# A nanobody on a fungal BTB/POZ domain, one variant at a time

The target is the BTB/POZ domain of a protein from the fungus *Ceratobasidium* sp. AG-Ba. BTB domains are well known as protein-protein interaction modules. The binder is a nanobody, a single antibody domain that reaches its target mainly through three loops, CDR1 to CDR3.

Target: MQSSSTPAPDAKASSSEDKSSSEFNADNEHKVHFYNDGNIVLNLQGRLFRVHKSVLSLHSRVFSDMFSLALPPSDAEDADEVQLHDDALKFARVLDALYKGM

Starting nanobody: QVQLVESGGGLVQAGGSLRLSCAASESLSSLYLVGWFRQAPGPEREFVATILIAFGITYYRNSVKGRFTISRDNAKNTVYLQMNNMKPEDTAVYYCAAIPRYYYDSERRFGYWGQGTQVTVSS

Co-folded model of the target and the binder:
């Protein structure tokens, strides 16, 4: 059972790239983490998530610090925006964990 | 102890652009968050934008998103605020401020402040 790392044909790098693009719609919005009631937009080099400040703040001191400097909620027209340089699929896995409670 | 010096303020017509610079006396890697704040006539200072130095994560007040861009140049120990499509309500003294990386847990607020630079947008 000690097979080498010889790759199977269907495990080529192209399949991982296809999985990447399938999580975002034509407007670059994530198909799962784009909530109608979200109050913060995360922009990862054009790929968008719309999520909740409270969820991010509960699980991340970085976001808690950033949002504690925000003005009072009288700014109600459009959601604030955070721009990230991280990989969008990697960050989607983080959001999976935060919203699933795992 | 980090010293911050703002420059690039001035008079600009509505719709115009300005670029503010915040030069730090030490490497930016010694900082956790750097932000731009502004104070118009009146007592309240308001948040404009911040950048998390280690990761380049940026956060913007809603009223400036799409018009203002915060960025950094680690080689020059400088943080910038590019202000485009400026409006009269952007008129204020702009301050650069920072949270040190070393004292992150014990100093969870902006403890280092520049002297400010005046920005005036004429209509």
């Amino acid at each position: 059972m000690q097979s080498s790392s010889t790759p199977a044909p269907d495990a080529k790098a192209s399949s991982s790239e296809d999985k990447s693009s399938s999580e975002f719609n034509a407007d670059n919005e994530h198909k799962v983490h784009f909530y109608n009631d979200g109050n913060i937009v995360l922009n990862l080099q054009g790929r968008l998530f719309r999520v909740h400040k409270s969820v991010l703040s509960l699980h991340s001191r970085v976001f808690s610090d950033m949002f504690s400097l925000a003005l009072p909620p009288s700014d109600a027209e459009d959601a604030d925006e955070v721009q990230l340089h991280d990989d969008a699929l990697k960050f989607a896995r983080v959001l999976d964990a935060l919203y699933k409670g795992m | 102890q980090v010293q911050l010096v703002e420059s690039g303020g001035g008079l600009v017509q509505a719709g115009g652009s300005l670029r503010l610079s915040c030069a730090a006396s030490e490497s930016l890697s010694s900082l956790y968050l750097v932000g731009w704040f502004r104070q118009a006539p009146g007592p309240e200072r308001e948040f404009v934008a911040t950048i998390l130095i280690a990761f380049g994560i940026t956060y913007y007040r809603n009223s400036v998103k799409g018009r203002f861009t915060i960025s950094r140049d680690n080689a020059k120990n400088t943080v910038y605020l590019q202000m485009n499509n400026m409006k009269p309500e952007d008129t204020a003294v702009y301050y650069c401020a920072a949270i040190p990386r070393y004292y992150y847990d014990s100093e969870r607020r902006f403890g280092y402040w520049g002297q400010g630079t005046q920005v005036t947008v004429s209509s």

Residues are numbered sequentially along each chain, not by an antibody scheme. The site on the target combines helical residues (Arg61, Val62, Phe63, Asp65, Met66, Phe67, Leu69), strand residues (Ile40 and Glu81 to Leu84) and loops around Ala70 to Ser74 and Asp78 to Asp80. It is a greasy surface with acidic groups around it.

All structures and outcomes here come from computation; nothing has been measured. For the starting design, the model finds no placement reliable enough to describe contacts. Each variant is compared with the best design so far, and its substitutions are kept only if it is predicted to be better.

## 1. D105S/F110E

Both substitutions are in CDR3: Asp105 becomes serine and Phe110 becomes glutamate. Together they are predicted to be damaging, so neither is kept. Neither the old nor the new binder has a reliable placement, so contacts cannot explain the result. Chemically, the variant loses one negative charge and puts another where an aromatic ring was.

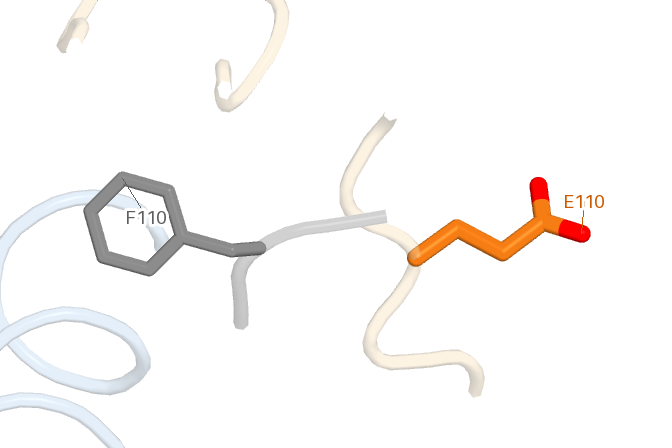
Close-up of F110E, with the old binder laid onto the new pose: the old side chain is gray and the new one orange, while target residues would be blue but none is close enough to be drawn. Dashes in these pictures mark polar contacts in a single prediction; the description keeps to bonds found in a majority of the models.

## 2. T58Y/R108F

Thr58 in CDR2 becomes tyrosine, and Arg108 in CDR3 becomes phenylalanine. Computed binding goes down, and the starting design remains the reference. Again no dependable placement exists before or after. Both changes add an aromatic ring, and one removes a positive charge, but the model gives no contacts to show which matters.

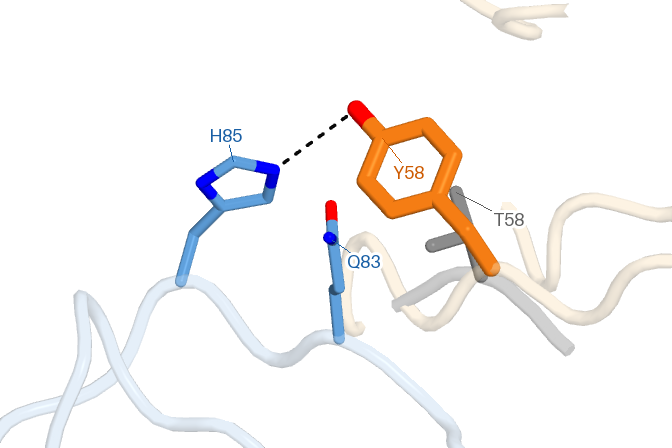
Close-up of T58Y, with the target's Gln83 and His85 drawn.

## 3. S106A/F110Y

Two more CDR3 positions change: Ser106 to alanine and Phe110 to tyrosine. The pair is predicted to be strongly advantageous, and both substitutions are carried forward. The model now settles on a placement in which Tyr110 lies against the target's Leu69, while Ala106 has no lasting contact. Tyrosine keeps the ring of phenylalanine and adds a polar hydroxyl, which may suit a partly exposed position, but the two changes are not separated.

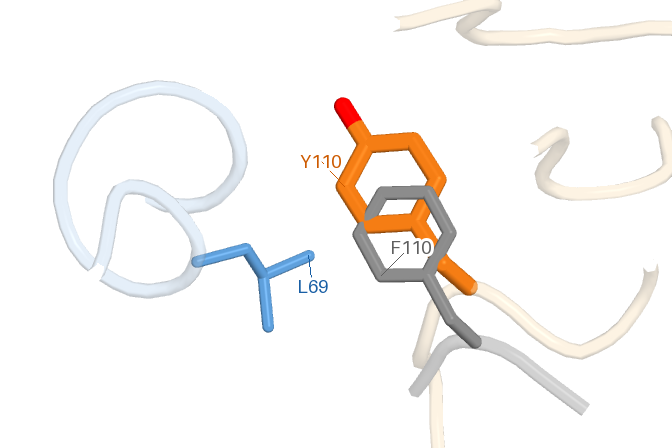
Close-up of F110Y, with the target's Leu69 drawn.

## 4. Y102D/R109A

In CDR3, Tyr102 becomes aspartate and Arg109 becomes alanine. The modelled interaction gets much weaker, and both are dropped. Residue 102 has no steady contact before or after, and residue 109 only grazes the target's Leu69 in both designs. The difference lies elsewhere: the pose shifts, and the binder's Leu33, Glu46 and Phe47 lose their contacts with Met66, Pro72 and Leu71. Tyr59 gains contacts with Ala79 and Glu81. The local contacts do not explain why.

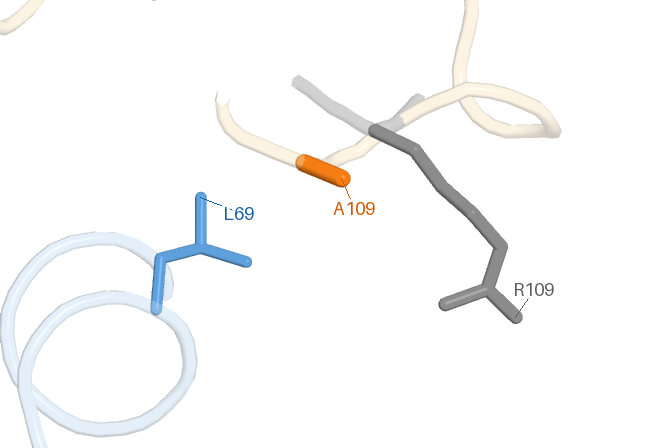
Close-up of R109A, with the target's Leu69 drawn.

## 5. I57G/T58S

Two neighbors in CDR2 change, Ile57 to glycine and Thr58 to serine. This variant is predicted to be severely damaging. In the best design so far, Ile57 sits against the target's Met66 and Leu84, and Thr58 pairs backbone to backbone with Gln83. The variant has no reliable placement. Glycine has no side chain to cover that greasy patch, which is a likely contributor, though T58S may also play a part.

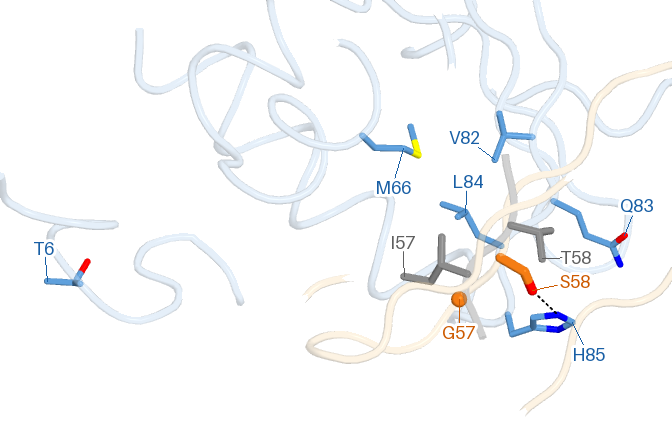
Close-up of T58S and I57G, with target residues including Met66, Gln83 and Leu84 drawn.

## 6. I57F/R108A

Ile57 now becomes phenylalanine, while Arg108 in CDR3 becomes alanine. Computed binding falls sharply, even though Phe57 touches more of the target than isoleucine did: Val62 and Phe63 as well as Met66 and Leu84. Arg108 had a salt bridge with Asp65, despite sitting near the like-charged Arg61 of the target; Ala108 only brushes Leu69. The pose also shifts, costing the contacts of Leu33, Glu46 and Phe47. The larger ring at 57 may force that shift, but the pair leaves this open.

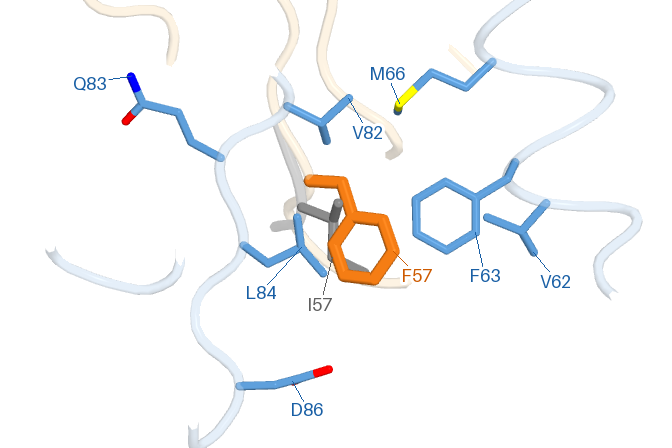
Close-up of I57F, with target residues including Val62, Phe63, Met66 and Leu84 drawn.

## 7. Y59G/R109I

Tyr59 in CDR2 becomes glycine, and Arg109 in CDR3 becomes isoleucine. The combination is predicted to be highly damaging. Tyr59 is well buried in contacts, touching the target's Ile40, Met66, Phe67, Ala70, Asp80 and Val82 and hydrogen bonding to Asp80. Arg109 has only a marginal contact with Leu69. The variant loses its reliable placement, probably in large part because glycine can supply neither the ring nor the hydrogen bond.

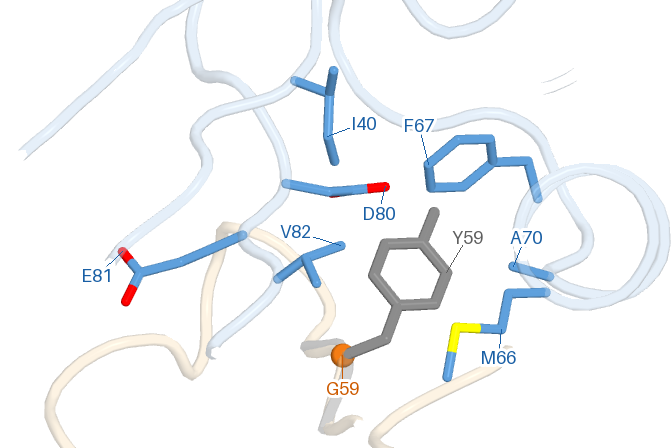
Close-up of Y59G, the variant laid onto the earlier design's pose, with target residues including Ile40, Met66, Phe67 and Asp80 drawn.

## 8. Y59M/R101Y

Here Tyr59 becomes methionine and Arg101, in CDR3, becomes tyrosine. The modelled interaction again gets much weaker. Met59 still finds greasy neighbors in Phe67, Leu71, Ala79 and Val82, but the hydrogen bond to Asp80 is gone. Residue 101 has no steady contact in either design. The pose shifts, and Glu46 and Phe47 lose their contacts with Pro72 and Leu71. Methionine is greasy but cannot replace tyrosine's polar group, which may be part of the cost.

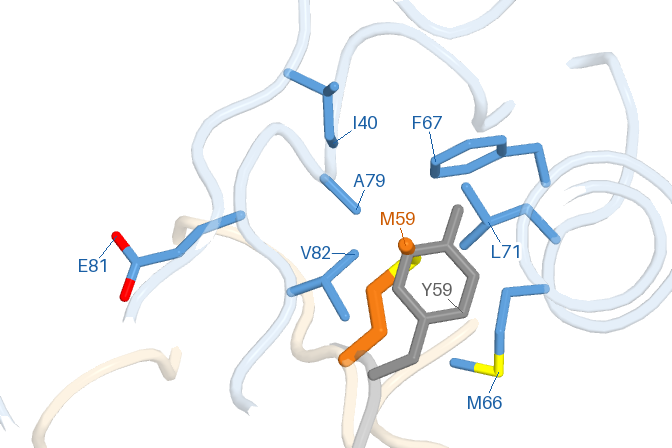
Close-up of Y59M, with target residues including Met66, Phe67, Leu71 and Val82 drawn.

## 9. Y104R/R108L

Both changes are in CDR3: Tyr104 becomes arginine and Arg108 becomes leucine. The pair is predicted to be tolerated, with computed binding about level, so the best design so far is unchanged. Tyr104 gives up its contact with the target's Arg61. Leu108 loses the salt bridge with Asp65 but rests against Asp65 and Leu69, and the binder's own Arg61 gains a salt bridge with Asp80. These gains plausibly offset the losses.

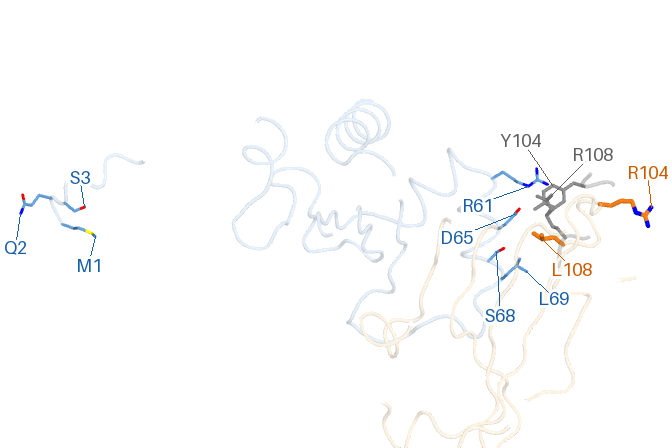
Close-up of R108L and Y104R, with target residues including Arg61, Asp65 and Leu69 drawn.

## 10. T50Y/I57P

In CDR2, Thr50 becomes tyrosine and Ile57 becomes proline. Computed binding drops steeply, and the variant has no dependable placement. Both original side chains touch the target's Met66, and Ile57 also reaches Leu84. Tyrosine is much larger than threonine and may not fit in this close-packed region; the effect of proline cannot be separated from it.

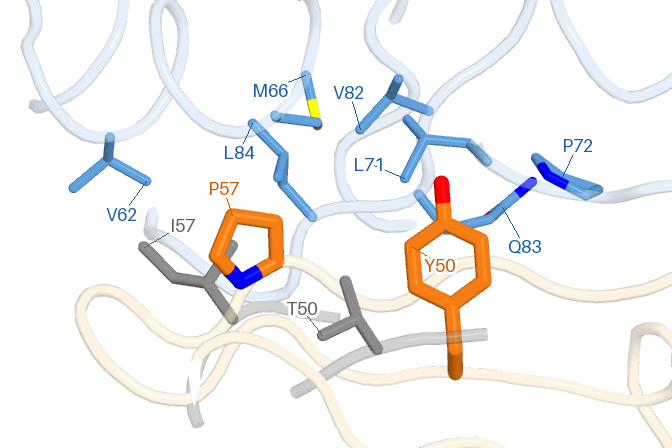
Close-up of I57P and T50Y, with target residues including Met66, Leu71 and Leu84 drawn.

## 11. Y32V/Y102F

Tyr32 in CDR1 becomes valine, and Tyr102 in CDR3 becomes phenylalanine. This is predicted to be strongly damaging. Tyr32 lies against the target's Asp65 and hydrogen bonds to it, whereas Tyr102 has no steady contact. The variant loses its reliable placement. Valine's side chain cannot hydrogen bond to an acid, so the loss at 32 is a reasonable suspect.

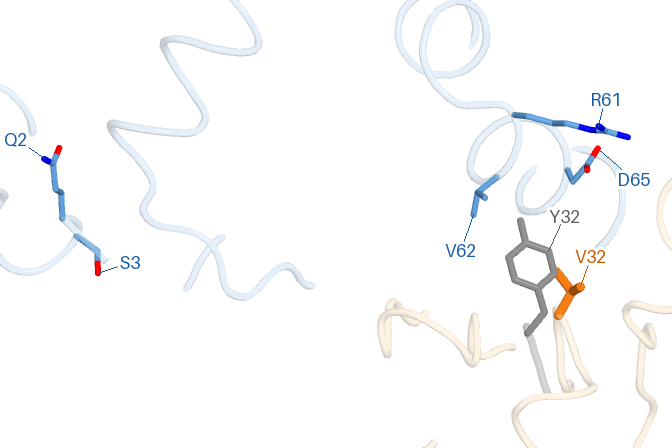
Close-up of Y32V, with target residues including Arg61, Val62 and Asp65 drawn.

## 12. Y32K/G56F

This variant places lysine at position 32 and replaces Gly56, in CDR2, with phenylalanine. The modelled interaction becomes far weaker, although both positions gain contacts. Lys32 forms a salt bridge with the target's Asp65, and Phe56 lies against His85, with a hydrogen bond from its backbone. Yet the pose shifts, and Thr50 and Glu46 lose their contacts with Met66 and Pro72. The bulk of Phe56 may contribute to the shift, so local gains need not mean a better interface.

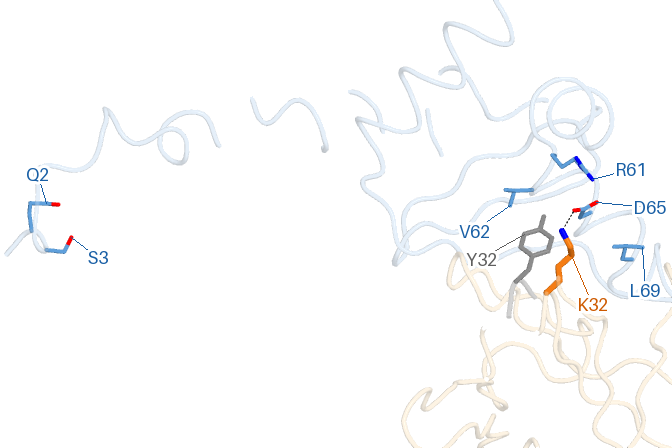
Close-up of Y32K, with target residues including Arg61, Asp65 and Leu69 drawn.

## 13. Y102S/R108Y

Tyr102 becomes serine and Arg108 becomes tyrosine. Together they are predicted to be very damaging. Tyr108 has no steady contact, so the salt bridge with Asp65 disappears. R108L lost the same bridge in a tolerated pair, so that loss alone is a poor explanation; Leu108, however, found a replacement contact, and Tyr108 does not. Residue 102 is without steady contact throughout. The pose shifts here too, and Leu33, Glu46 and Phe47 lose their usual partners.

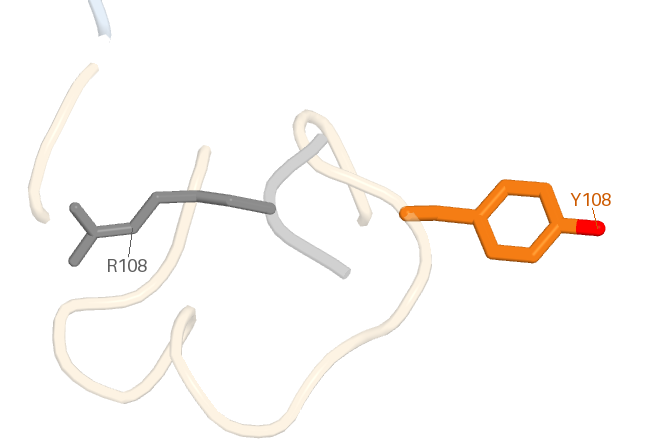
Close-up of R108Y, with the old binder laid onto the new pose and no target residue close enough to be drawn.

## 14. Y102F/R108K

Phenylalanine returns at 102, now with lysine at 108. Computed binding goes down by a large margin. Lys108 keeps the positive charge and the salt bridge with Asp65, and even touches Leu69, so its own contacts do not explain the result. Phe102 has no steady contact either. Elsewhere, Tyr59 exchanges its hydrogen bond to Asp80 for one to the backbone of Ala79, while Leu33 and Glu46 lose Met66 and Pro72.

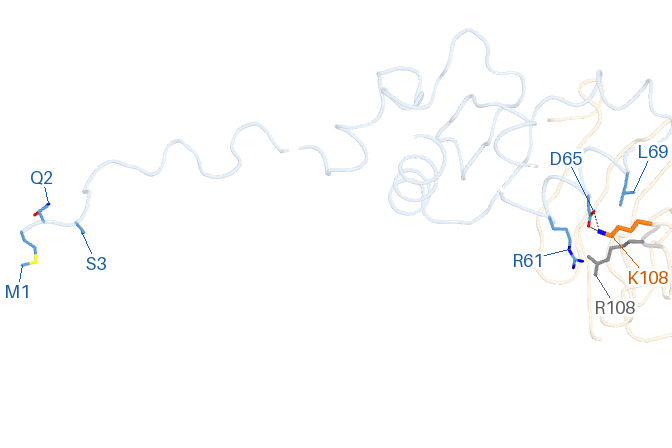
Close-up of R108K, with target residues including Arg61, Asp65 and Leu69 drawn.

## 15. Y32H/Y103L

Tyr32 becomes histidine, and Tyr103 in CDR3 becomes leucine. The variant is predicted to be strongly damaging and has no reliable placement. Tyr103 had no steady contact to lose, while Tyr32 had its contact and hydrogen bond with Asp65. Histidine is aromatic and polar but smaller than tyrosine, and may not reach as well.

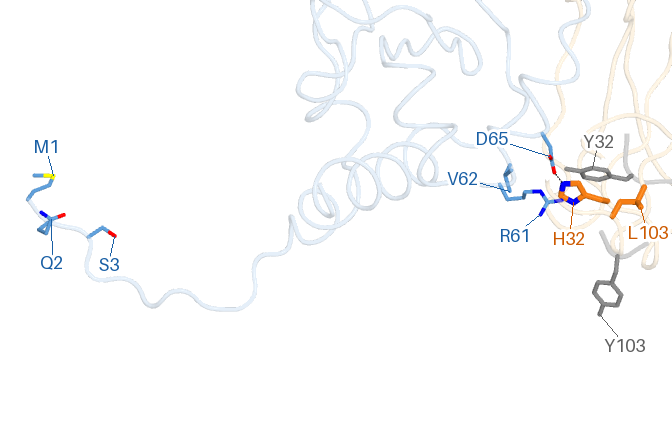
Close-up of Y32H and Y103L, with target residues including Arg61, Val62 and Asp65 drawn.

## 16. L52A/F55E

Two greasy CDR2 residues are replaced, Leu52 by alanine and Phe55 by glutamate. The pair is predicted to be advantageous, and both substitutions join S106A and F110Y in the best design so far. Leu52 rested against the target's Val62; Ala52 touches Val62 and Met66 only lightly. Residue 55 trades a slight contact with His85 for one with Val62. Meanwhile, Tyr32 gains contact with Val62 and a hydrogen bond to the backbone of Arg61, and Leu33 gains contact with Asp65. A smaller residue at 52 may make room for this, though F55E could also help.

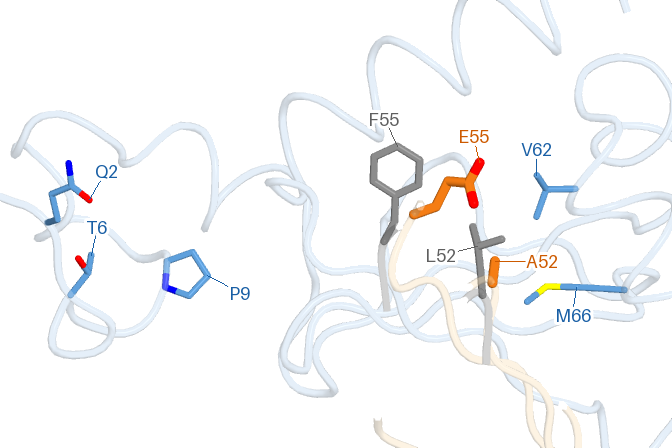
Close-up of L52A and F55E, with target residues including Val62 and Met66 drawn.

## 17. A52N/Y110E

The new Ala52 becomes asparagine, and Tyr110 becomes glutamate. Computed binding collapses, and the reliable placement is lost. Tyr110 had been lying against the target's Leu69, a poor neighbor for a charged glutamate, which probably hurts. Asparagine is also larger and more polar than alanine, so the blame may be shared.

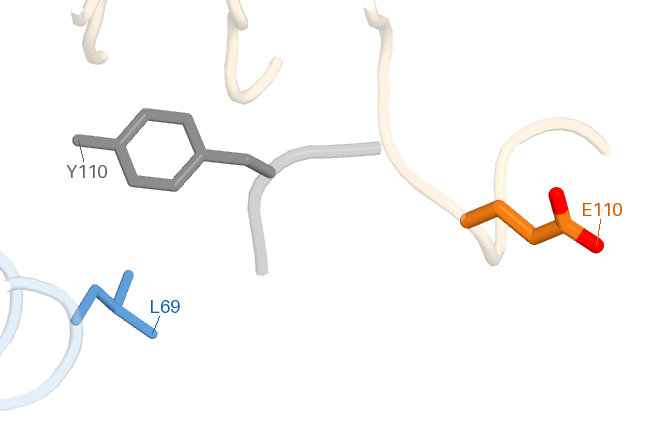
Close-up of Y110E, the variant laid onto the earlier design's pose, with the target's Leu69 drawn.

## 18. T50R/Y110F

Thr50 becomes arginine, and Tyr110 becomes phenylalanine. The modelled interaction gets much weaker, so neither is kept. Arg50 gains contacts with Met66 and Leu69 and hydrogen bonds to their backbones, while Phe110 touches Leu69 only lightly. Leu33, Glu46 and Phe47 lose their contacts with Met66, Pro72 and Leu71. The long arginine may disturb the close fit around Thr50, but the change at 110 could contribute.

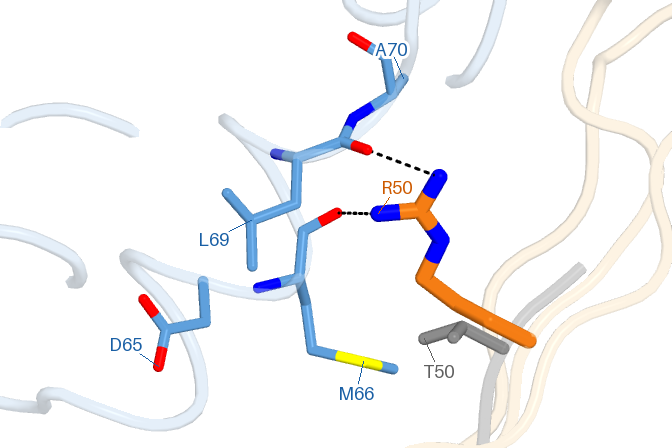
Close-up of T50R, with the target's Asp65, Met66, Leu69 and Ala70 drawn.

## The final design

The best design overall is the variant from trial 16, carrying L52A, F55E, S106A and F110Y. It is predicted to be far better than the start, with a confidently modelled interface.

Final nanobody: QVQLVESGGGLVQAGGSLRLSCAASESLSSLYLVGWFRQAPGPEREFVATIAIAEGITYYRNSVKGRFTISRDNAKNTVYLQMNNMKPEDTAVYYCAAIPRYYYDAERRYGYWGQGTQVTVSS

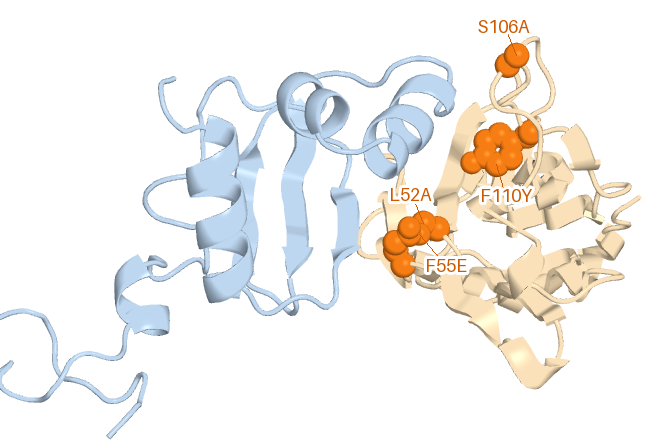
The whole final complex, with the target in pale blue, the binder in pale orange and the side chains that differ from the start as orange spheres.

## What this target wants from a binder

The predictions favor a CDR2 that fits closely over the greasy surface around Met66. Position 59 wants tyrosine, which combines a ring for the greasy surface with a hydrogen bond to Asp80; glycine and methionine both appear in much weaker variants. Position 57 favors isoleucine over glycine, phenylalanine or proline, and position 50 favors small threonine over tyrosine or arginine. Alanine at 52 seems to suit the site, although it arrived with F55E.

In CDR1, tyrosine at 32 looks best for Asp65, since valine, lysine and histidine all occur in much weaker variants. In CDR3, tyrosine at 110 suits Leu69, and glutamate there is best avoided. Position 108 is less clear: arginine pairs with Asp65, leucine is tolerated alongside Y104R, and lysine fails in company with Y102F. Tyr102 is worth keeping, though its contacts do not say why.

The framework matters too. In the final model, Glu46 and Phe47 hold the loop at Ala70 to Pro72, while Asn62 and Lys65 engage Asp78. Many weaker variants lose the contacts of Glu46 and Phe47, even when the new side chain gains some of its own. The predictions therefore favor preserving the whole pose over adding bulk or charge at one point. Because every variant combined two changes, each of these preferences remains provisional.